Editing a nanobody against a Streptomyces ANTAR domain-containing protein

The surface this nanobody covers, on an ANTAR domain-containing protein from Streptomyces, is helical, with charged and polar side chains surrounding a few nonpolar ones. All structures and binding effects here are computed estimates that only experiments could confirm.

Target sequence: MTAPDGAGGVPWSRSVRAQADNLREQAGRLRASADAVTLLGEEGTVLRQRILTHADRAETAARSLERAAESLLGHEAVLAALARKRRESGGAPRIG

Starting nanobody: QVQLVESGGGLVQPGGSLRLSCVASGFTISGNPMNWFRQAPGKEREFVAGVTFSGAYTYYADSVKGRFTVSRDDAKNTVYLQMNSLKPEDTGVYYCKRTDADTGASLWGQGTQVTVSS

Modelled complex:
């Protein structure tokens, strides 16, 4: 029938994508925090560098999860298509 | 041989532009933050610009914001510094740096001289 459900009854591809969205939101908050750094000189530069490195990590992880979600979506579509074809082929062509 | 080699420095008039290149050999820059520093005679080496490991973010010393642009091309194993609206205060030796994210160890290039003078 459909692909196996993930956590909370949603497809795995949607669950993984929701996690990617959370990571992108966190990267956005980290970027805003870096923009808000008011320390002058080297201390402010170092802090800004550290925050942006964490934002880059979160965004990079989000991209990996997005690729995984897309692969899962494709797999789920294939399984759904096979289940539909089995119903069409395995049942009598004309069932009432 | 592991090294960073800067090039593109020279003599330029105030208001001019230069583009510096930093080519890595013996290792790939992929996965490492890359930075530019500079040193004027008699002064400590100071941070100029940096780019995060994926290239998603760049950051700059206040003195160069809006005038300098750092970028990376991991396929060419190269980091660039585009310097526009140059001022005499930008004069110095410019160094490329890789910091190992795990160990904190630094690899420095040998530097390229930039002189901004009439």

Numbering runs sequentially along each chain, without an antibody scheme. Residues belong to the binder unless marked as the target's. The starting design makes contact mostly through its CDR2 loop, while framework Phe47 rests against target Thr45. Each variant is built on the incumbent, the best design so far, and its edits are carried forward only if it beats that design.

1. Is the variant with tyrosine 57 to tryptophan and alanine 101 to isoleucine a stronger or weaker binder than the incumbent? Result: much weaker, by prediction. Tyr57 lies against target Arg31, Leu52, Ala55 and Asp56 and hydrogen-bonds to target Glu59, while Ala101 in CDR3 grazes target Arg57. Either larger replacement might crowd its site, but the variant has no reliable pose to inspect.

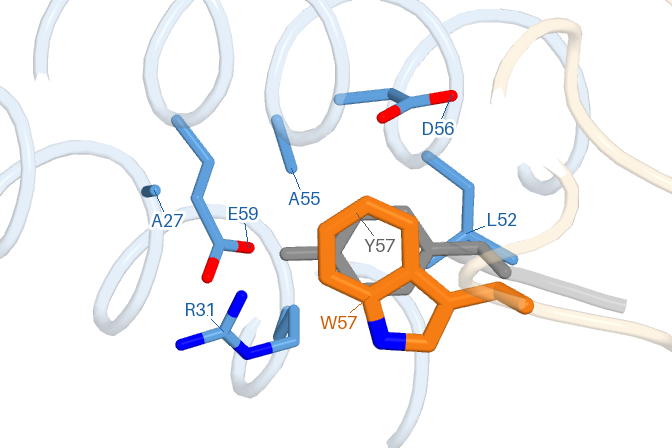
Tyrosine 57 to tryptophan near target Arg31, Leu52 and Glu59, with the old side chain gray, the new one orange and target residues blue. These views use one predicted model apiece and draw its polar contacts as dashes; the text goes by what most predictions agree on, which may be fewer bonds.

2. How do asparagine 35 to histidine and threonine 52 to leucine affect the binder? Result: it probably underperforms the incumbent by a wide margin. Asn35 in CDR1 only brushes target Gln49, but Thr52 sits against target Leu52 and hydrogen-bonds to target Asp56. Leucine has no hydroxyl to offer that carboxylate, a plausible cost, although the variant's placement is uncertain.

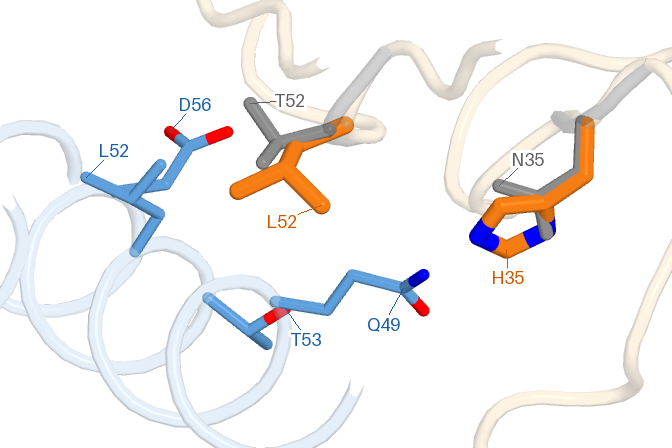
Threonine 52 to leucine and asparagine 35 to histidine, overlaid on the earlier pose near target Gln49, Leu52 and Asp56.

3. Can tyrosine 57 to isoleucine and tyrosine 59 to methionine be regarded as beneficial for engaging the target? Result: no, they are predicted to be detrimental. Tyr59 covers target Gln49 and Leu52, so both tyrosines meet the same leucine. Branched isoleucine may fit poorly where the flat ring of Tyr57 lies, but no dependable pose shows which edit matters.

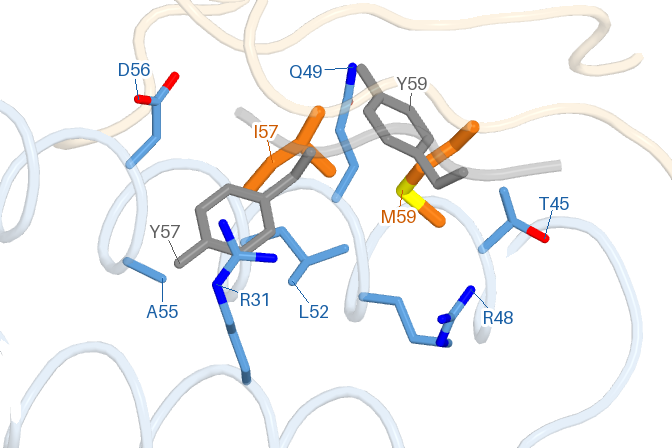
Tyrosine 57 to isoleucine and tyrosine 59 to methionine near target Arg31, Gln49 and Leu52.

4. How would phenylalanine 53 to tryptophan and tyrosine 57 to glycine change the interaction? Result: they are expected to weaken it greatly. Phe53 leans on target Asp56, Arg57 and Thr60, and its backbone hydrogen-bonds to that aspartate. Tryptophan needs more room there, while glycine removes the whole side chain at 57. Either could explain why the model finds no settled pose.

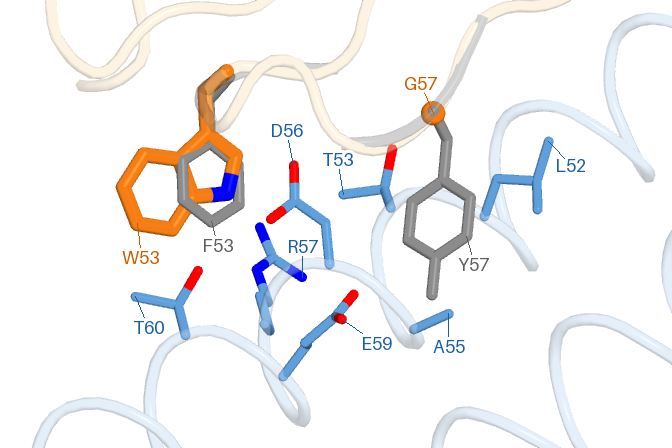
Phenylalanine 53 to tryptophan and tyrosine 57 to glycine, overlaid on the earlier pose near target Leu52, Asp56 and Thr60.

5. Is complex formation favoured or disfavoured by phenylalanine 53 to asparagine and alanine 56 to threonine? Result: strongly disfavoured in the model. Small, polar asparagine probably cannot cover the helix as the ring does. Ala56 just reaches target Asp56 and Glu59, and threonine adds a branch there. The new contacts cannot be trusted.

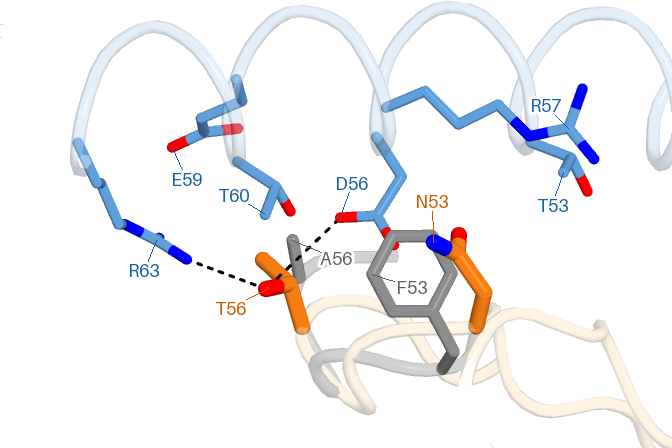
Phenylalanine 53 to asparagine and alanine 56 to threonine near target Asp56, Glu59 and Thr60.

6. Do serine 54 to glutamate and alanine 56 to valine make a stronger or weaker binder? Result: a far weaker one is predicted. Ser54 hydrogen-bonds to target Asp56 through both backbone and side chain. Glutamate replaces a hydroxyl donor with a negative charge beside that acid, which likely repels it. Valine may contribute too, and the pose is unresolved.

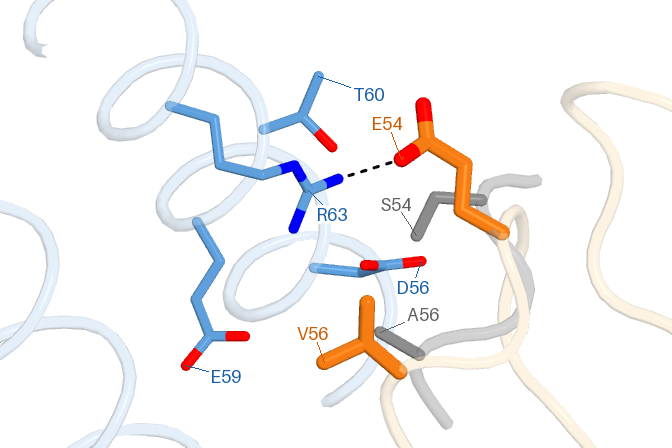
Serine 54 to glutamate and alanine 56 to valine near target Asp56, Glu59 and Arg63.

7. How does the variant with phenylalanine 53 to isoleucine and tyrosine 57 to phenylalanine compare with the incumbent? Result: it probably underperforms. Isoleucine keeps position 53 hydrophobic but offers no flat face to target Arg57 and Thr60. Phenylalanine keeps the ring at 57 but cannot hydrogen-bond to target Glu59. With placement uncertain, this variant cannot separate the two effects.

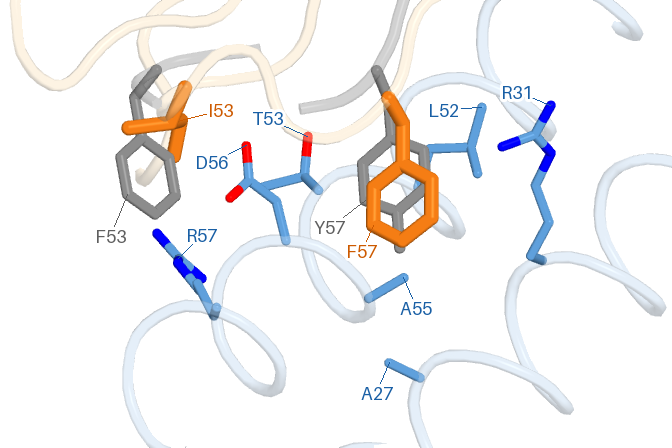
Tyrosine 57 to phenylalanine and phenylalanine 53 to isoleucine near target Arg31, Leu52 and Arg57.

8. Are phenylalanine 53 to tryptophan and tyrosine 59 to phenylalanine beneficial? Result: no, they are computed to be highly detrimental. Position 59, beside target Gln49 and Leu52, gives up only a hydroxyl. Tryptophan at 53 now appears in two poor variants with no clear pose, which hints that aromatic character alone is insufficient there.

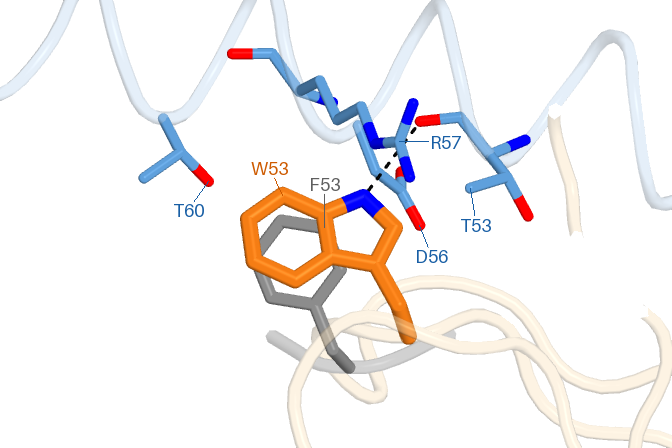
Phenylalanine 53 to tryptophan near target Thr53, Asp56, Arg57 and Thr60.

9. What would alanine 56 to valine and tyrosine 59 to arginine do to the interaction? Result: they would weaken it sharply, according to the model. Arginine brings a positive charge to the site by target Leu52, close to target Arg48, which may repel it. Valine again adds bulk near target Glu59. No trustworthy pose distinguishes these explanations.

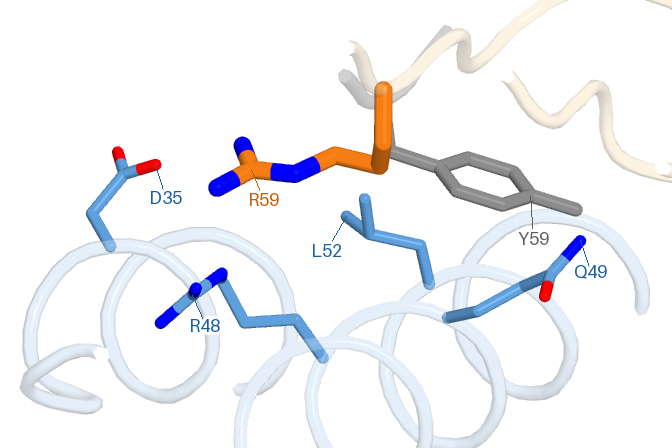
Tyrosine 59 to arginine near target Asp35, Arg48, Gln49 and Leu52.

10. Do phenylalanine 53 to arginine and tyrosine 57 to glycine favour or disfavour the complex? Result: it is predicted to be heavily disfavoured. Arginine could in principle pair with target Asp56, but target Arg57 is adjacent. The variant has no convincing pose, perhaps because both rings flanking that aspartate are gone.

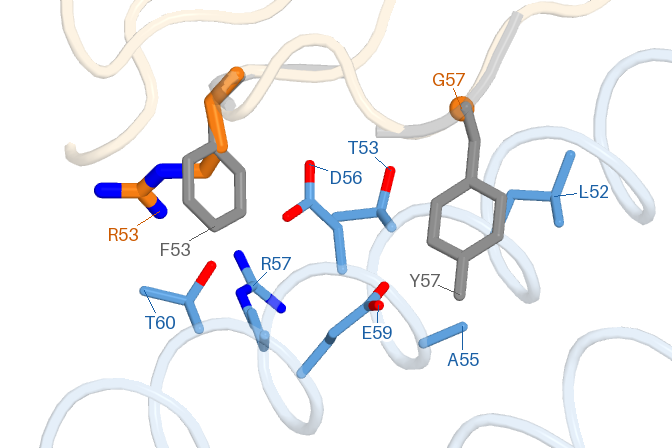
Phenylalanine 53 to arginine and tyrosine 57 to glycine, overlaid on the earlier pose near target Leu52, Asp56 and Arg57.

11. Is the variant with tyrosine 57 to phenylalanine and alanine 101 to proline stronger or weaker than the incumbent? Result: stronger, by prediction, so both edits are kept. Phe57 retains the packing on target Arg31, Leu52, Ala55 and Asp56 without the bond to target Glu59, suggesting that the ring matters more than the hydroxyl. Pro101 makes no lasting contact, though it may stiffen CDR3. The contacts do not explain the gain, but the result casts suspicion on isoleucine 53 in variant 7.

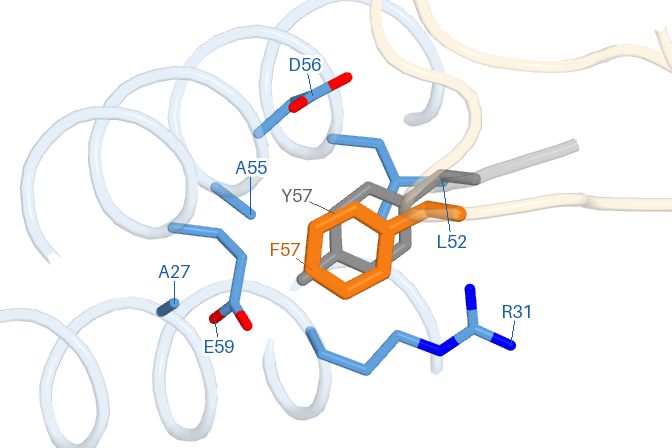
Tyrosine 57 to phenylalanine near target Arg31, Leu52, Ala55 and Glu59.

12. What is the effect of phenylalanine 53 to lysine and serine 54 to glycine? Result: the variant probably falls far short of the incumbent. Phe53 now rests on target Thr53, Asp56 and Arg57. Lysine puts a flexible, positive chain beside that arginine, and glycine removes the hydroxyl that bonds to the aspartate. Both are plausible costs, though the pose is indeterminate.

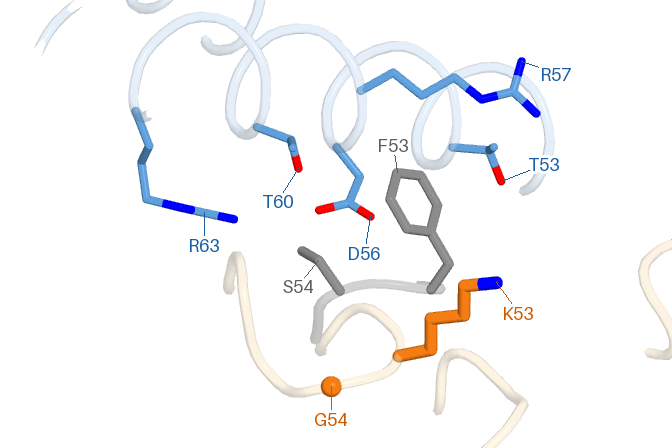
Phenylalanine 53 to lysine and serine 54 to glycine near target Thr53, Asp56 and Arg57.

13. Can phenylalanine 53 to arginine and alanine 56 to glycine be considered helpful? Result: no, they are expected to be very harmful. Ala56 only skims target Asp56, Glu59 and Arg63, although glycine could loosen the loop. No firm pose emerges even with a ring retained at 57, so a positive charge seems a poor substitute for Phe53.

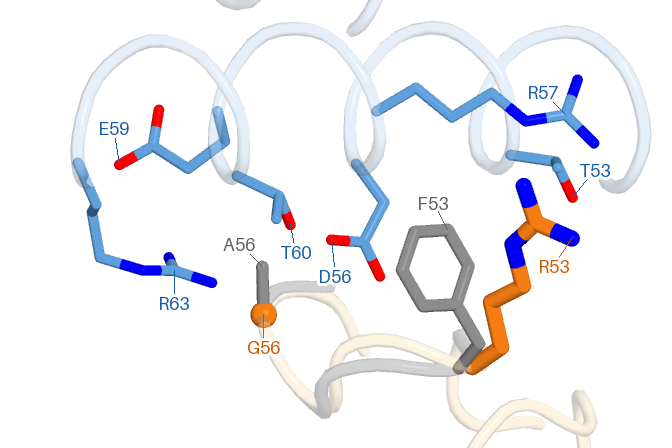
Phenylalanine 53 to arginine and alanine 56 to glycine, overlaid on the earlier pose near target Asp56, Arg57 and Glu59.

14. How would tyrosine 59 to leucine and glycine 104 to leucine alter the interaction? Result: they are predicted to strengthen it, and both enter the incumbent. Tyr59 packs against target Gln49 and Leu52, by now also hydrogen-bonding to the glutamine. Leu59 instead meets target Arg48, whose long aliphatic stem can suit a nonpolar neighbour. Leu104 in CDR3 lightly touches target Arg50, where glycine has no steady contact. Neither edit can be credited alone, but position 59 evidently can do without a ring.

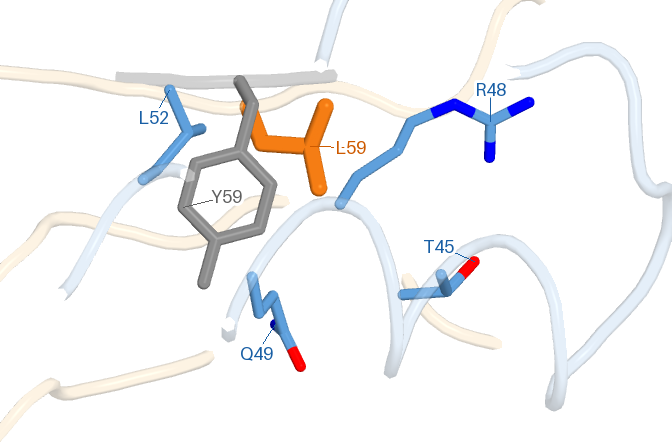
Tyrosine 59 to leucine near target Arg48, Gln49 and Leu52.

15. Is complex formation favoured or disfavoured by asparagine 35 to tyrosine and phenylalanine 53 to threonine? Result: strongly disfavoured, as modelled. Asn35 now hydrogen-bonds to target Gln49, and tyrosine may be too long to take its place. Threonine is probably too small to span target Thr53, Asp56, Arg57 and Thr60 as Phe53 does. The variant cannot be placed reliably.

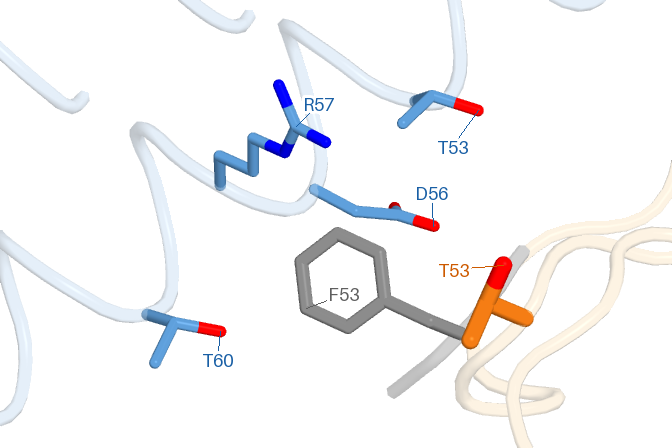
Phenylalanine 53 to threonine near target Thr53, Asp56, Arg57 and Thr60.

16. Do serine 54 to alanine and phenylalanine 57 to methionine give a stronger or weaker binder? Result: a much weaker one, by computation. Alanine deletes just the hydroxyl directed at target Asp56, and methionine substitutes a flexible chain for the ring against target Leu52 and Ala55. Lacking a credible pose, we can only infer that staying small or staying hydrophobic may not suffice.

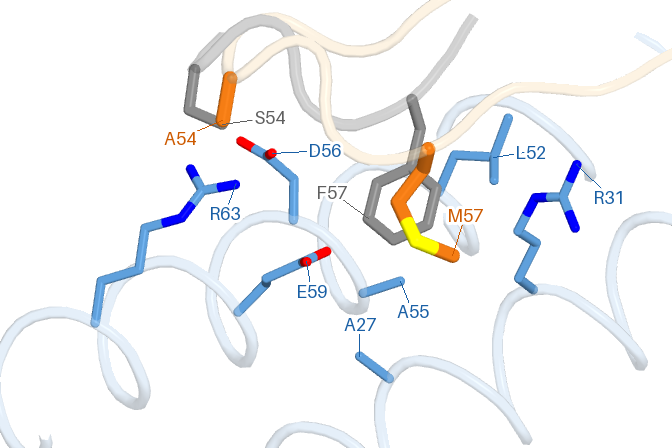
Phenylalanine 57 to methionine and serine 54 to alanine near target Arg31, Leu52, Ala55 and Asp56.

17. How do serine 54 to tyrosine and threonine 58 to serine affect the binder? Result: it probably performs far below the incumbent. Thr58 has only marginal contact with target Leu52, making position 54 the likelier cause, though the pose is unclear. Tyrosine has a hydroxyl, but presumably holds it too far out to reproduce serine's bond to target Asp56.

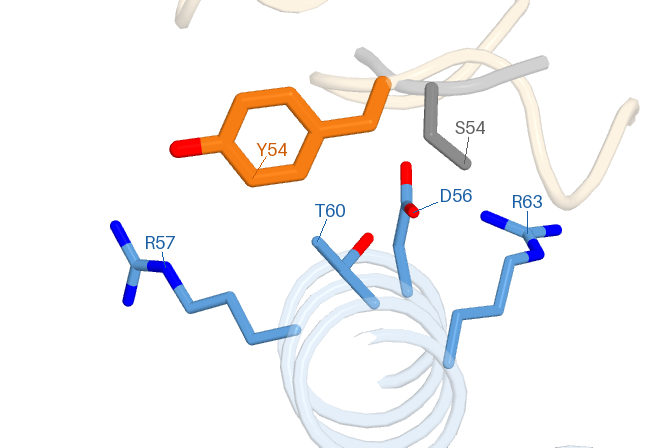
Serine 54 to tyrosine near target Asp56, Arg57, Thr60 and Arg63.

18. Are threonine 52 to tyrosine and phenylalanine 53 to tyrosine beneficial for engagement? Result: no, a large loss is predicted. Thr52 fits against target Leu52 and Asp56, where a ring could crowd the interface and displace the hydrogen bond. Position 53 gains only a hydroxyl, but without a secure pose that edit cannot be cleared.

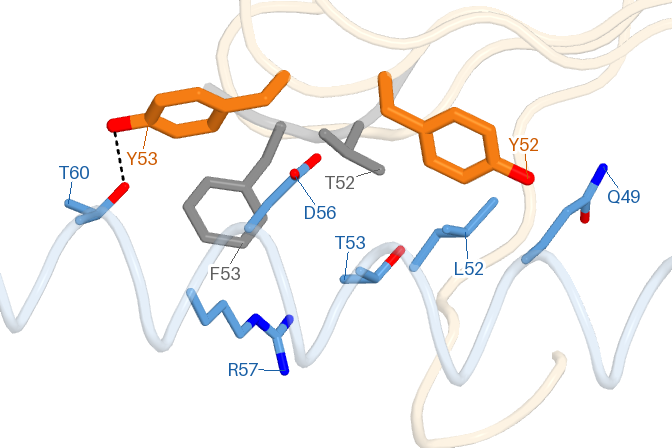
Threonine 52 to tyrosine and phenylalanine 53 to tyrosine near target Leu52, Asp56 and Arg57.

19. How would asparagine 32 to aspartate and proline 33 to asparagine change the interaction? Result: they are expected to strengthen it, and both CDR1 edits are kept. Pro33 only grazes target Thr53, whereas the amide of Asn33 can form the hydrogen bond now seen to that residue. Position 32 makes no steady contact before or after. Elsewhere, Leu59 gains packing on target Leu52 and the Pro101 backbone bonds to target Arg57, while Phe53 loses touch with target Thr60. The new bonds may explain the gain, but neither edit is tested alone.

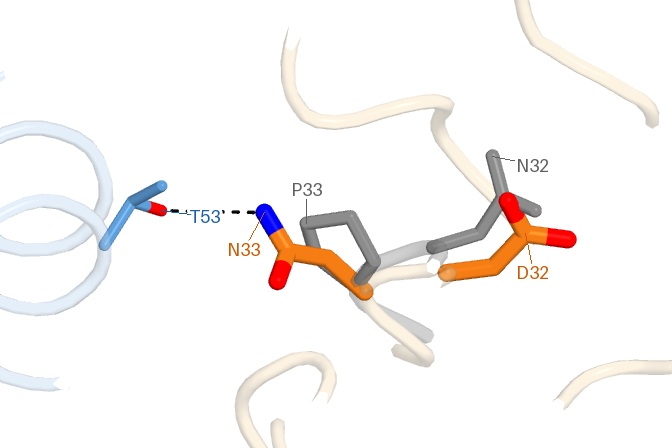
Proline 33 to asparagine and asparagine 32 to aspartate near target Thr53.

The best design is variant 19, which combines Asp32, Asn33, Phe57, Leu59, Pro101 and Leu104. It is predicted to bind far better than the starting nanobody, and its interface is modelled with confidence.

Final sequence: QVQLVESGGGLVQPGGSLRLSCVASGFTISGDNMNWFRQAPGKEREFVAGVTFSGAFTLYADSVKGRFTVSRDDAKNTVYLQMNSLKPEDTGVYYCKRTDPDTLASLWGQGTQVTVSS

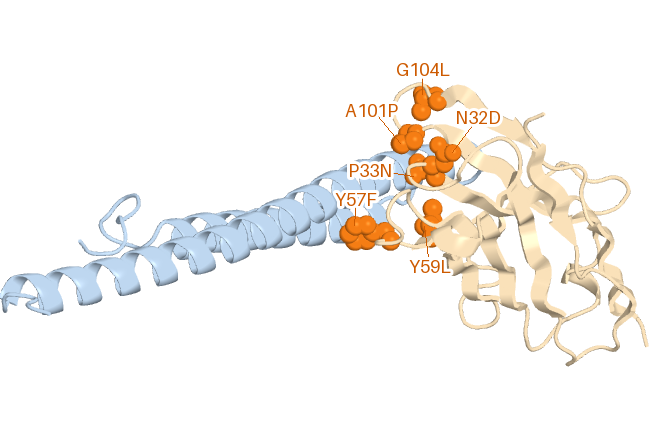
The final complex, with the target pale blue, the binder pale orange and the side chains that differ from the start as orange spheres.

The predictions favour a binder organised around target Asp56, which takes hydrogen bonds from the small hydroxyl residues Thr52 and Ser54 and from the backbone at 53 and 54. They favour phenylalanine on both sides: Phe53 over target Thr53 and Arg57, and Phe57 over target Arg31, Leu52 and Ala55. Nonpolar Leu59 meets target Arg48 and Leu52, small Ala56 fits against target Glu59, and Phe47 covers target Thr45.

Around this core, the model favours polar partners: Asn33 for target Thr53, Asn35 for target Gln49, and the Pro101 backbone plus a salt bridge from Asp102 for target Arg57. The predictions argue against replacing Phe53, losing the short hydroxyl side chains at 52 and 54, putting tryptophan or a nonaromatic residue at 57, or adding positive charge at 59. Because every variant pairs two edits, these cautions are firmest where different pairings agree, as they do at 53 and 54.